An antibody that covers a mixed protein surface has two chemical problems to solve at once: it must bury nonpolar side chains, and it must compensate the polar groups that it strips of water. The site considered here, on a DUF806 family protein, posed both, with leucine, alanine and methionine on helices next to loops bearing aspartate and asparagine. All structures and changes in binding came from computation, and none was measured at the bench.

The target sequence was: MIELPVISVRKLIVAANFDWVDQGNIVTSVLPADIDESVTSILLRDASSEGLAMHGDNMPHALAARVEVQIFFKKDLDVNPLGCKLLAMNMLSQNGWLVDTDRPLSADPDTGQFTATFYVKKKIIY

The starting antibody Fv, numbered sequentially along each chain, was: VH: EVQLVESGGGLVQPGGSLRLSCAASGFTFSWSSIHWVRQAPGKGLEWVAEFSRIIGKTYYADSVKGRFTISADTSKNTAYLQMNSLRAEDTAVYYCARTVYNFGPGPSNIGFDYWGQGTLVTVSS VL: DIQMTQSPSSLSASVGDRVTITCRASQSISNWLAWYQQKPGKAPKLLIYSASTLQSGVPSRFSGSRSGTDFTLTISSLQPEDFATYYCQQYFKSPYTFGQGTKVEIK

Folding the sequences together gives this model.
């Protein structure tokens, strides 16, 4: 049974129970502009290409799943954003979601508010 | 082999200060949290403080907040608990304990899998 | 803070008895609960984490379970070395609070 990539990734992050983000703030259906800046949030968005059936090139039929992971750190920062990002990336990598693209931390030059963005991928064979 | 060894306990008067040490071997603090847990004579366990190096944050129980400071020296693989403004109710055996970040399926930490032997702190006049 | 209410506070049992200790969280903690055993003069020893996962080296007579916010430690056939005090602990959210303990005594 194929689960939506964002749900699979959300389940892993929830199961990790990171001290720095509440489970209710790990979301898949919220626009970035609607993120509550008073709490740290993780937004997961589907970044998959359309499923690609592969025949005749010795590749099985597979889904190229890709998820954008965004961590919006609360404005009153009380954690190391790079450390939190590394924990999330390492956890996902060890559970079969390889880091595809990693963006530098973004900091608002006026307020110092941090956002971390990275992409994870997994080939799902069906 | 993972080991934790506490030291620095003793007798101190109310209002005094004491620094406990927790020397670790067989692991590094990079992927671990170190906790202090105390147990007053004849009483249960009370969580006191946590240090997490990678998150860069310390956590304290309300009963010690503002008086106790947890820290670590990663080059010496040693955690510390600085206890100031000590009170009689701080009298306890102080344990250090660790947990590690679990990167497999399941929770990111697995409870306190290793504990030291404890060091006694007595606060009395 | 999340309160952990453990019951009973003490019990008497004979070798071979089935012993059940319960722990209730004041709010949802998912599966982030551990059970510890402590003998007099010794540090606590981890028995069970994630509510039901047995720590390496712990005898299979120990088991843990969860129903909502209620957690249970079961010793299926009590042995002489099991007379001790048992604590639950939530590690869902700081501060990581303990239950008050259950002393298991010989009958």
């Amino acid at each position: 049974m194929i689960e939506l990539p964002v749900i699979s990734v959300r389940k892993l992050i929830v199961a990790a129970n990171f001290d720095w983000v509440d489970q209710g703030n790990i979301v898949t259906s919220v626009l970035p502009a609607d993120i509550d800046e008073s709490v740290t949030s993780i937004l997961l968005r589907d970044a998959s290409s359309e499923g690609l059936a592969m025949h005749g090139d010795n590749m099985p039929h597979a889904l190229a799943a890709r998820v954008e992971v965004q961590i919006f750190f609360k404005k009153d920062l009380d954690v190391n954003p790079l450390g939190c990002k590394l924990l999330a990336m390492n956890m996902l990598s060890q559970n079969g979601w390889l880091v595809d693209t990693d963006r530098p931390l973004s900091a608002d030059p006026d307020t110092g508010q941090f956002t971390a963005t990275f992409y994870v991928k997994k080939k799902i064979i069906y | 082999e993972v080991q934790l060894v506490e030291s620095g306990g003793g007798l101190v008067q109310p209002g005094g200060s004491l620094r406990l040490s927790c020397a670790a071997s067989g692991f590094t603090f990079s992927w671990s949290s170190i906790h202090w847990v105390r147990q007053a004579p004849g009483k249960g366990l009370e969580w006191v403080a946590e240090f997490s190096r990678i998150i860069g944050k310390t956590y304290y129980a309300d009963s010690v907040k503002g008086r106790f400071t947890i820290s670590a020296d990663t080059s010496k693989n040693t955690a510390y608990l600085q206890m100031n403004s000590l009170r009689a109710e701080d009298t306890a055996v102080y344990y250090c304990a660790r947990t590690v970040y679990n990167f497999g399926p399941g929770p990111s930490n697995i409870g306190f899998d290793y504990w030291g032997q404890g060091t006694l702190v007595t606060v009395s006049s | 803070d999340i309160q952990m209410t453990q019951s009973p506070s003490s019990l008497s049992a004979s070798v071979g008895d089935r012993v059940t200790i319960t722990c209730r969280a004041s709010q949802s903690i998912s599966n982030w609960l551990a059970w510890y055993q402590q003998k007099p003069g010794k540090a606590p020893k981890l028995l069970i984490y994630s509510a039901s996962t047995l720590q390496s080296g712990v005898p299979s007579r120990f088991s843990g379970s969860r129903s909502g916010t209620d957690f249970t430690l079961t010793i299926s056939s009590l042995q002489p070395e099991d007379f001790a005090t048992y604590y639950c602990q939530q590690y869902f959210k700081s501060p990581y609070t303990f239950g008050q303990g259950t002393k298991v005594e010989i009958k």

This Fv could not be placed on the target with confidence. Each variant was made from the best design then available, called the parent sequence.

Changing heavy Tyr59 to Lys and light Thr53 to Ser raised the predicted affinity greatly. A defined complex emerged, in which Lys59, in CDR-H2, lay against target Asp19 and formed a salt bridge with it. Light Ser53 made no consistent contact. Charge pairing was the likelier explanation, although the two changes were not separated. Both entered the parent sequence.

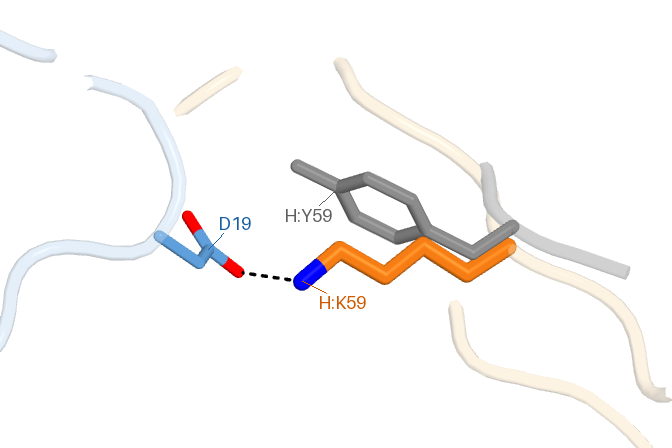
Heavy Tyr59 to Lys beside target Asp19, with the old side chain in gray, the new one in orange and the target in blue. Throughout, dashed lines are the polar contacts of just the one model drawn; a bond that most other predictions lack is treated as absent in the text.

For heavy Lys57 to Asn with heavy Lys59 to Glu, the computed consequence was a large loss of binding. The lysines had paired with target Asp78 and Asp19, respectively. One positive charge was removed and the other reversed, presumably repelling Asp19, and no reliable complex remained. The lysines were kept.

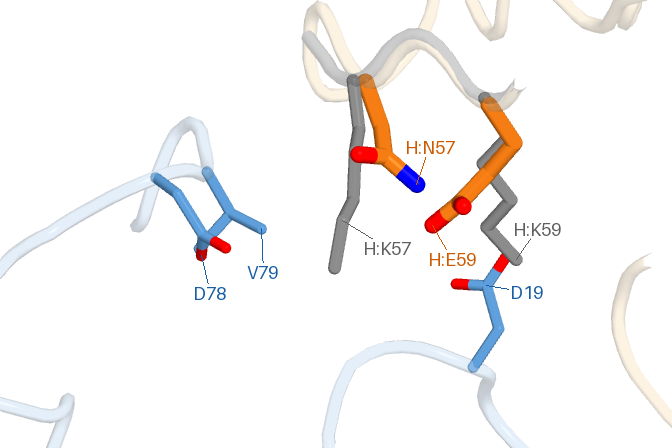
Heavy Lys57 to Asn and Lys59 to Glu, superimposed on the parent complex near target Asp19, Asp78 and Val79.

Four heavy-chain changes, Glu50 to Leu, Ile55 to Met, Gly56 to Asn and Tyr101 to Arg, amounted to a severe downgrade in predicted binding. Ile55 had packed against target Trp20, Val79 and Leu87 while its backbone hydrogen-bonded to that of Asn80. Gly56 had grazed Asp78 and Asn80, and Tyr101 had rested on Leu87. Removing Glu50 might have relieved repulsion from target Asp19, but disturbing two nonpolar contacts may have cost more. The variant had no dependable orientation and was discarded.

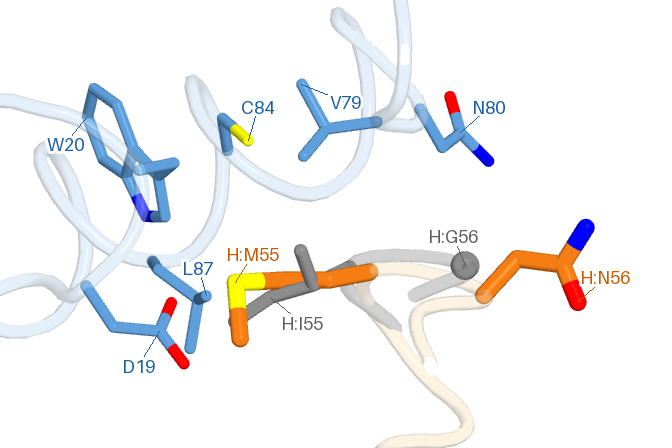
Heavy Ile55 to Met and Gly56 to Asn, with target Asp19, Trp20, Val79, Asn80, Cys84 and Leu87.

With heavy Ile54 to Trp and Phe103 to Ile, modelled binding came out far weaker than for the parent sequence. Ile54 had covered target Gly83 and Leu87. Phe103, in CDR-H3, had covered Leu87 and Met91 and hydrogen-bonded through its backbone to Asn95. Both replacements were hydrophobic, yet the complex became uncertain, suggesting that size and shape also mattered. Neither was retained.

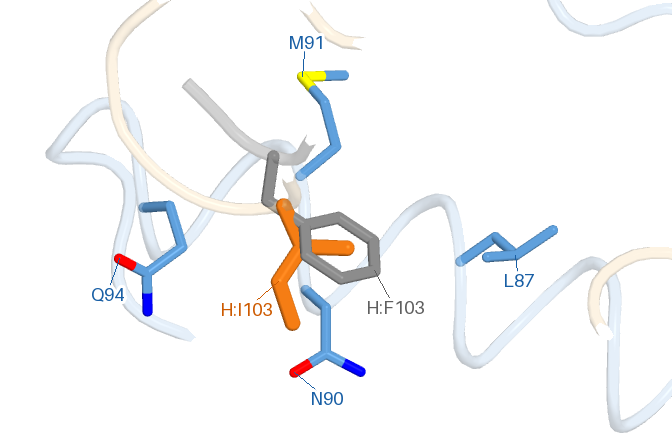
Heavy Phe103 to Ile, superimposed on the parent complex near target Leu87, Asn90, Met91 and Gln94.

Light Phe92 to Val rendered the antibody less adherent in the prediction. This CDR-L3 phenylalanine had both packed against target Asn17 and made a backbone hydrogen bond to it, whereas the smaller valine only brushed it. Light Trp32 also lost its packing on target Ala16. The parent sequence stood.

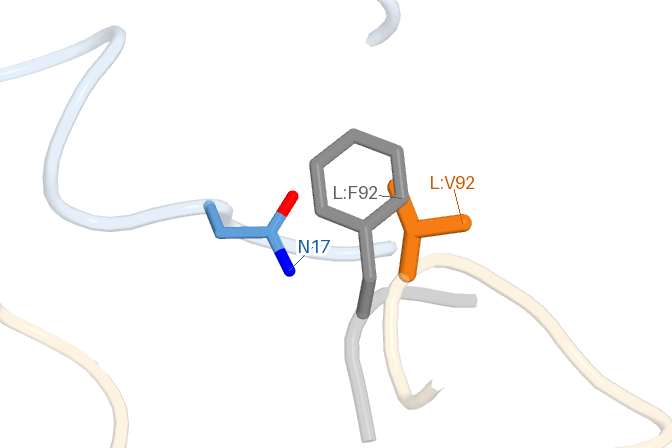
Light Phe92 to Val beside target Asn17.

When light Phe92 to Val was combined with heavy Arg53 to Leu, Gly56 to Asp and Gly104 to Ser, predicted binding went up. This time Val92 preserved the backbone hydrogen bond to Asn17, so that bond did not require an aromatic ring. The three new heavy-chain residues touched the target lightly or not at all. Their neighbors shifted, however: heavy Ile55 exchanged target Val79 for Gly83 and Cys84, and heavy Pro107 gained Leu12. The benefit may therefore have come indirectly, through loop conformation. All four changes were carried forward.

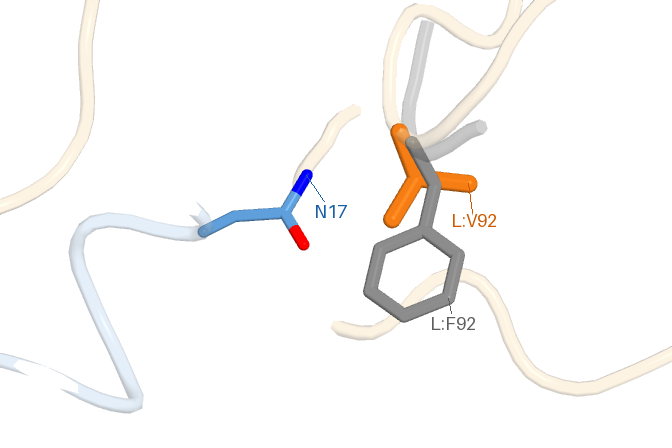
Light Phe92 to Val, in the variant with three heavy-chain changes, beside target Asn17.

On changing heavy Gly106 to Pro, the expected affinity stayed about where it was. Either residue only skimmed target Asn95. The flanking heavy Pro105 and Pro107 gained packing on Asn95, without evident benefit. The loop apparently tolerated a more rigid residue here, and the parent sequence kept its glycine.

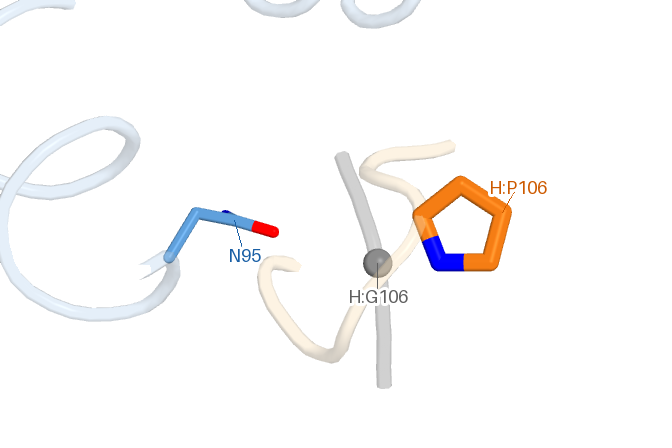
Heavy Gly106 to Pro beside target Asn95.

Heavy Lys57 to Ile with Pro107 to Trp led to a large computed loss. Isoleucine still packed on target Val79 but could not form the salt bridge to Asp78. The compact proline had nestled among target Leu12, Ala15, Ala16 and Met91, of which tryptophan reached only Ala16, probably because it was too bulky to settle there. Heavy Phe103 also traded target Phe18 for Asn90. The variant was set aside.

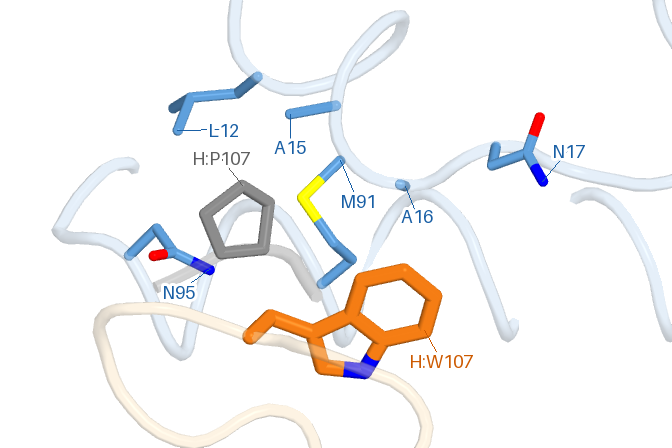
Heavy Pro107 to Trp, with target Leu12, Ala15, Ala16, Asn17, Met91 and Asn95.

Heavy Ile54 to Trp, Lys57 to Tyr and Pro107 to Trp, together with light Val92 to Asn, represented a steep downgrade in modelled binding. The original residues had engaged target Leu87, Asp78 and Val79, the patch around Leu12, and Asn17, respectively. No credible complex was found. Crowding by three large rings was a plausible cause, though no single change could be blamed, and none was adopted.

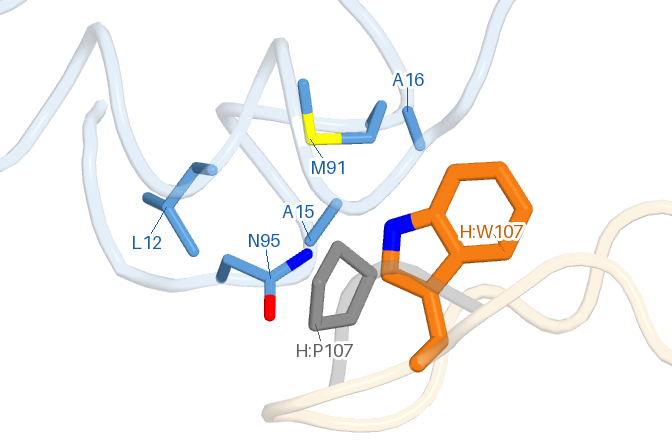
Heavy Pro107 to Trp, with target Leu12, Ala15, Ala16, Met91 and Asn95.

With heavy Tyr101 to Asn and Phe103 to Tyr, predicted binding was weaker than for the parent sequence. The short, polar asparagine gave up most of the contact with target Leu87. Tyr103 kept Met91 and Gln94 and gained Asn90, but lost Phe18 and the backbone hydrogen bonds to Gln94 and Asn95. Its hydroxyl may have displaced the loop, since heavy Pro107 also left Ala16 and Met91. The parent sequence was unchanged.

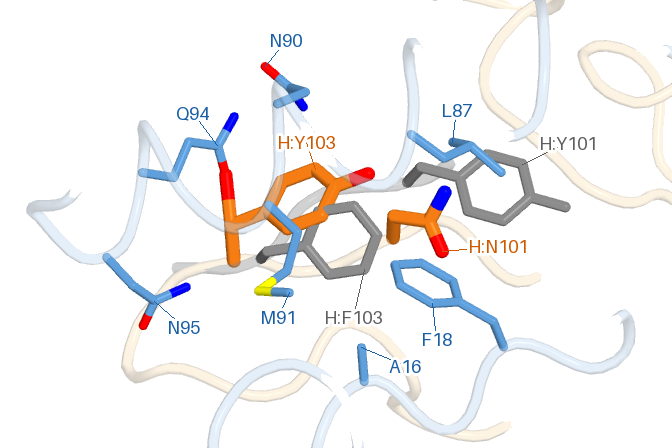
Heavy Phe103 to Tyr and Tyr101 to Asn, with target residues including Phe18, Leu87, Met91 and Asn95.

Heavy Ser52 to Asn made the antibody more adherent in the model. Serine had made no lasting contact, while the longer amide just reached target Asp19. Heavy Ile55 regained Val79, but heavy Lys57 lost its salt bridge to Asp78. These mixed shifts did not clearly explain the gain, though they suggested that this bridge was dispensable. Asn52 joined the parent sequence.

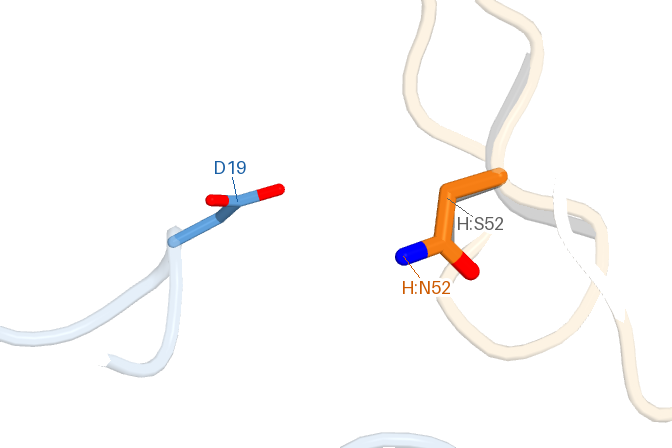
Heavy Ser52 to Asn beside target Asp19.

After heavy Ile55 to Gln, predicted binding fell sharply. Isoleucine had fitted among target Trp20, Val79, Gly83 and Cys84, with its backbone bonded to that of Asn80. Burying a polar amide in these largely nonpolar surroundings would be costly, which probably explained why this one change left no well-defined complex. Ile55 was kept.

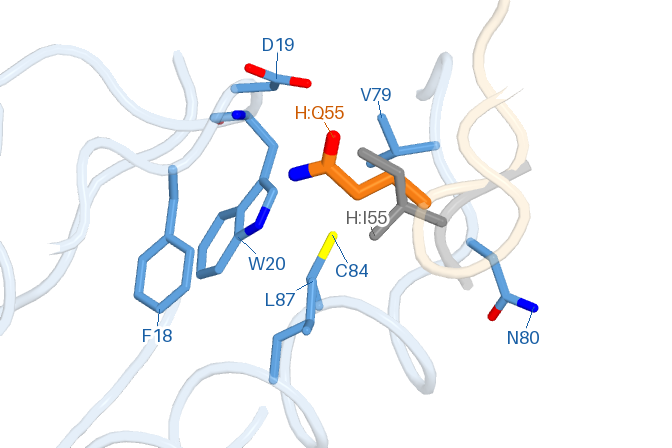
Heavy Ile55 to Gln, superimposed on the parent complex near target residues including Trp20, Val79, Asn80 and Cys84.

With heavy Asn52 to Ser, Lys59 to Tyr and Asn109 to Gly, plus light Ser53 to Thr, the expected affinity decreased. Tyr59 packed on target Asp19 and hydrogen-bonded to it in place of the salt bridge, so a complex could form without lysine here. Ser52 no longer reached Asp19, and the other two positions remained out of steady contact. Although the Lys57 bridge returned, heavy Ile55 lost Val79 and Gly83, and heavy Phe103 lost Phe18. Poorer pairing at Asp19 and looser packing may both have contributed. The variant was not pursued.

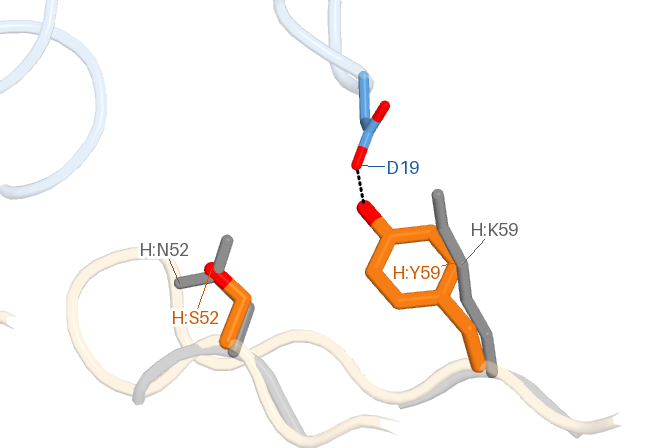
Heavy Lys59 to Tyr and Asn52 to Ser beside target Asp19.

Light Trp32 to Ile with light Ser94 to Thr brought a computed gain. In CDR-L1, tryptophan had packed on target Ala16 and Asn17, while isoleucine kept only Asn17. Position 94 made no regular contact with either side chain. Heavy Lys57 recovered its bridge to Asp78 and heavy Phe103 gained Asn90, so the smaller residue at 32 may have let the heavy chain seat better. Both changes were accepted.

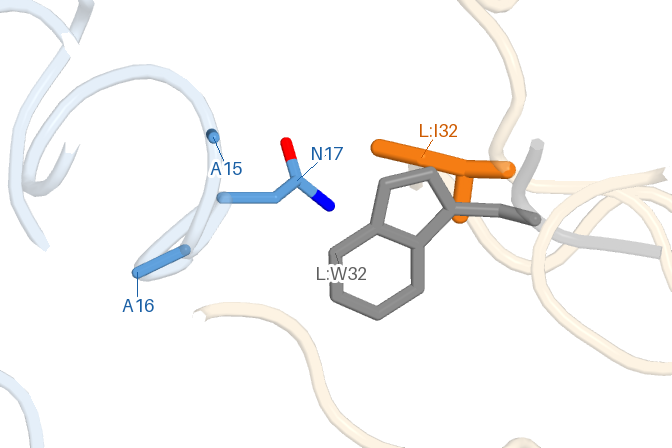
Light Trp32 to Ile, with target Ala15, Ala16 and Asn17.

This variant was the best overall, with a confidently modelled interface and far stronger predicted binding than the starting Fv. Its sequence was: VH: EVQLVESGGGLVQPGGSLRLSCAASGFTFSWSSIHWVRQAPGKGLEWVAEFNLIIDKTKYADSVKGRFTISADTSKNTAYLQMNSLRAEDTAVYYCARTVYNFSPGPSNIGFDYWGQGTLVTVSS VL: DIQMTQSPSSLSASVGDRVTITCRASQSISNILAWYQQKPGKAPKLLIYSASSLQSGVPSRFSGSRSGTDFTLTISSLQPEDFATYYCQQYVKTPYTFGQGTKVEIK

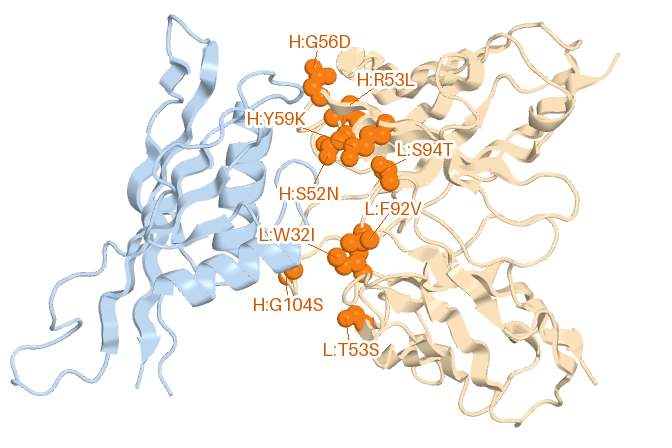
The final complex, with the target in pale blue, the antibody in pale orange and the side chains that differ from the start as orange spheres.

The predictions favored a closely fitted nonpolar core supplied by the heavy chain. Ile55 provided a branched aliphatic group for target Trp20, Val79, Gly83 and Cys84. Trp31, Ile54 and Tyr101 surrounded target Leu87, Phe103 laid an unsubstituted ring against Phe18, Leu87 and Met91, and the compact Pro107 met Leu12 and Ala15. At the polar rim, the models preferred heavy Lys59 and Asn52 near target Asp19, with heavy Lys57 near Asp78. Moderately sized aliphatic residues at light 32 and 92 sufficed beside target Asn17, the latter where its backbone hydrogen bond survived. The clearest thing to avoid was a polar side chain at heavy 55. Judged only in combinations, the predictions also disfavored an acid at heavy 59, loss of lysine at 57, tryptophan at 54 or 107, and replacement of Tyr101 or Phe103.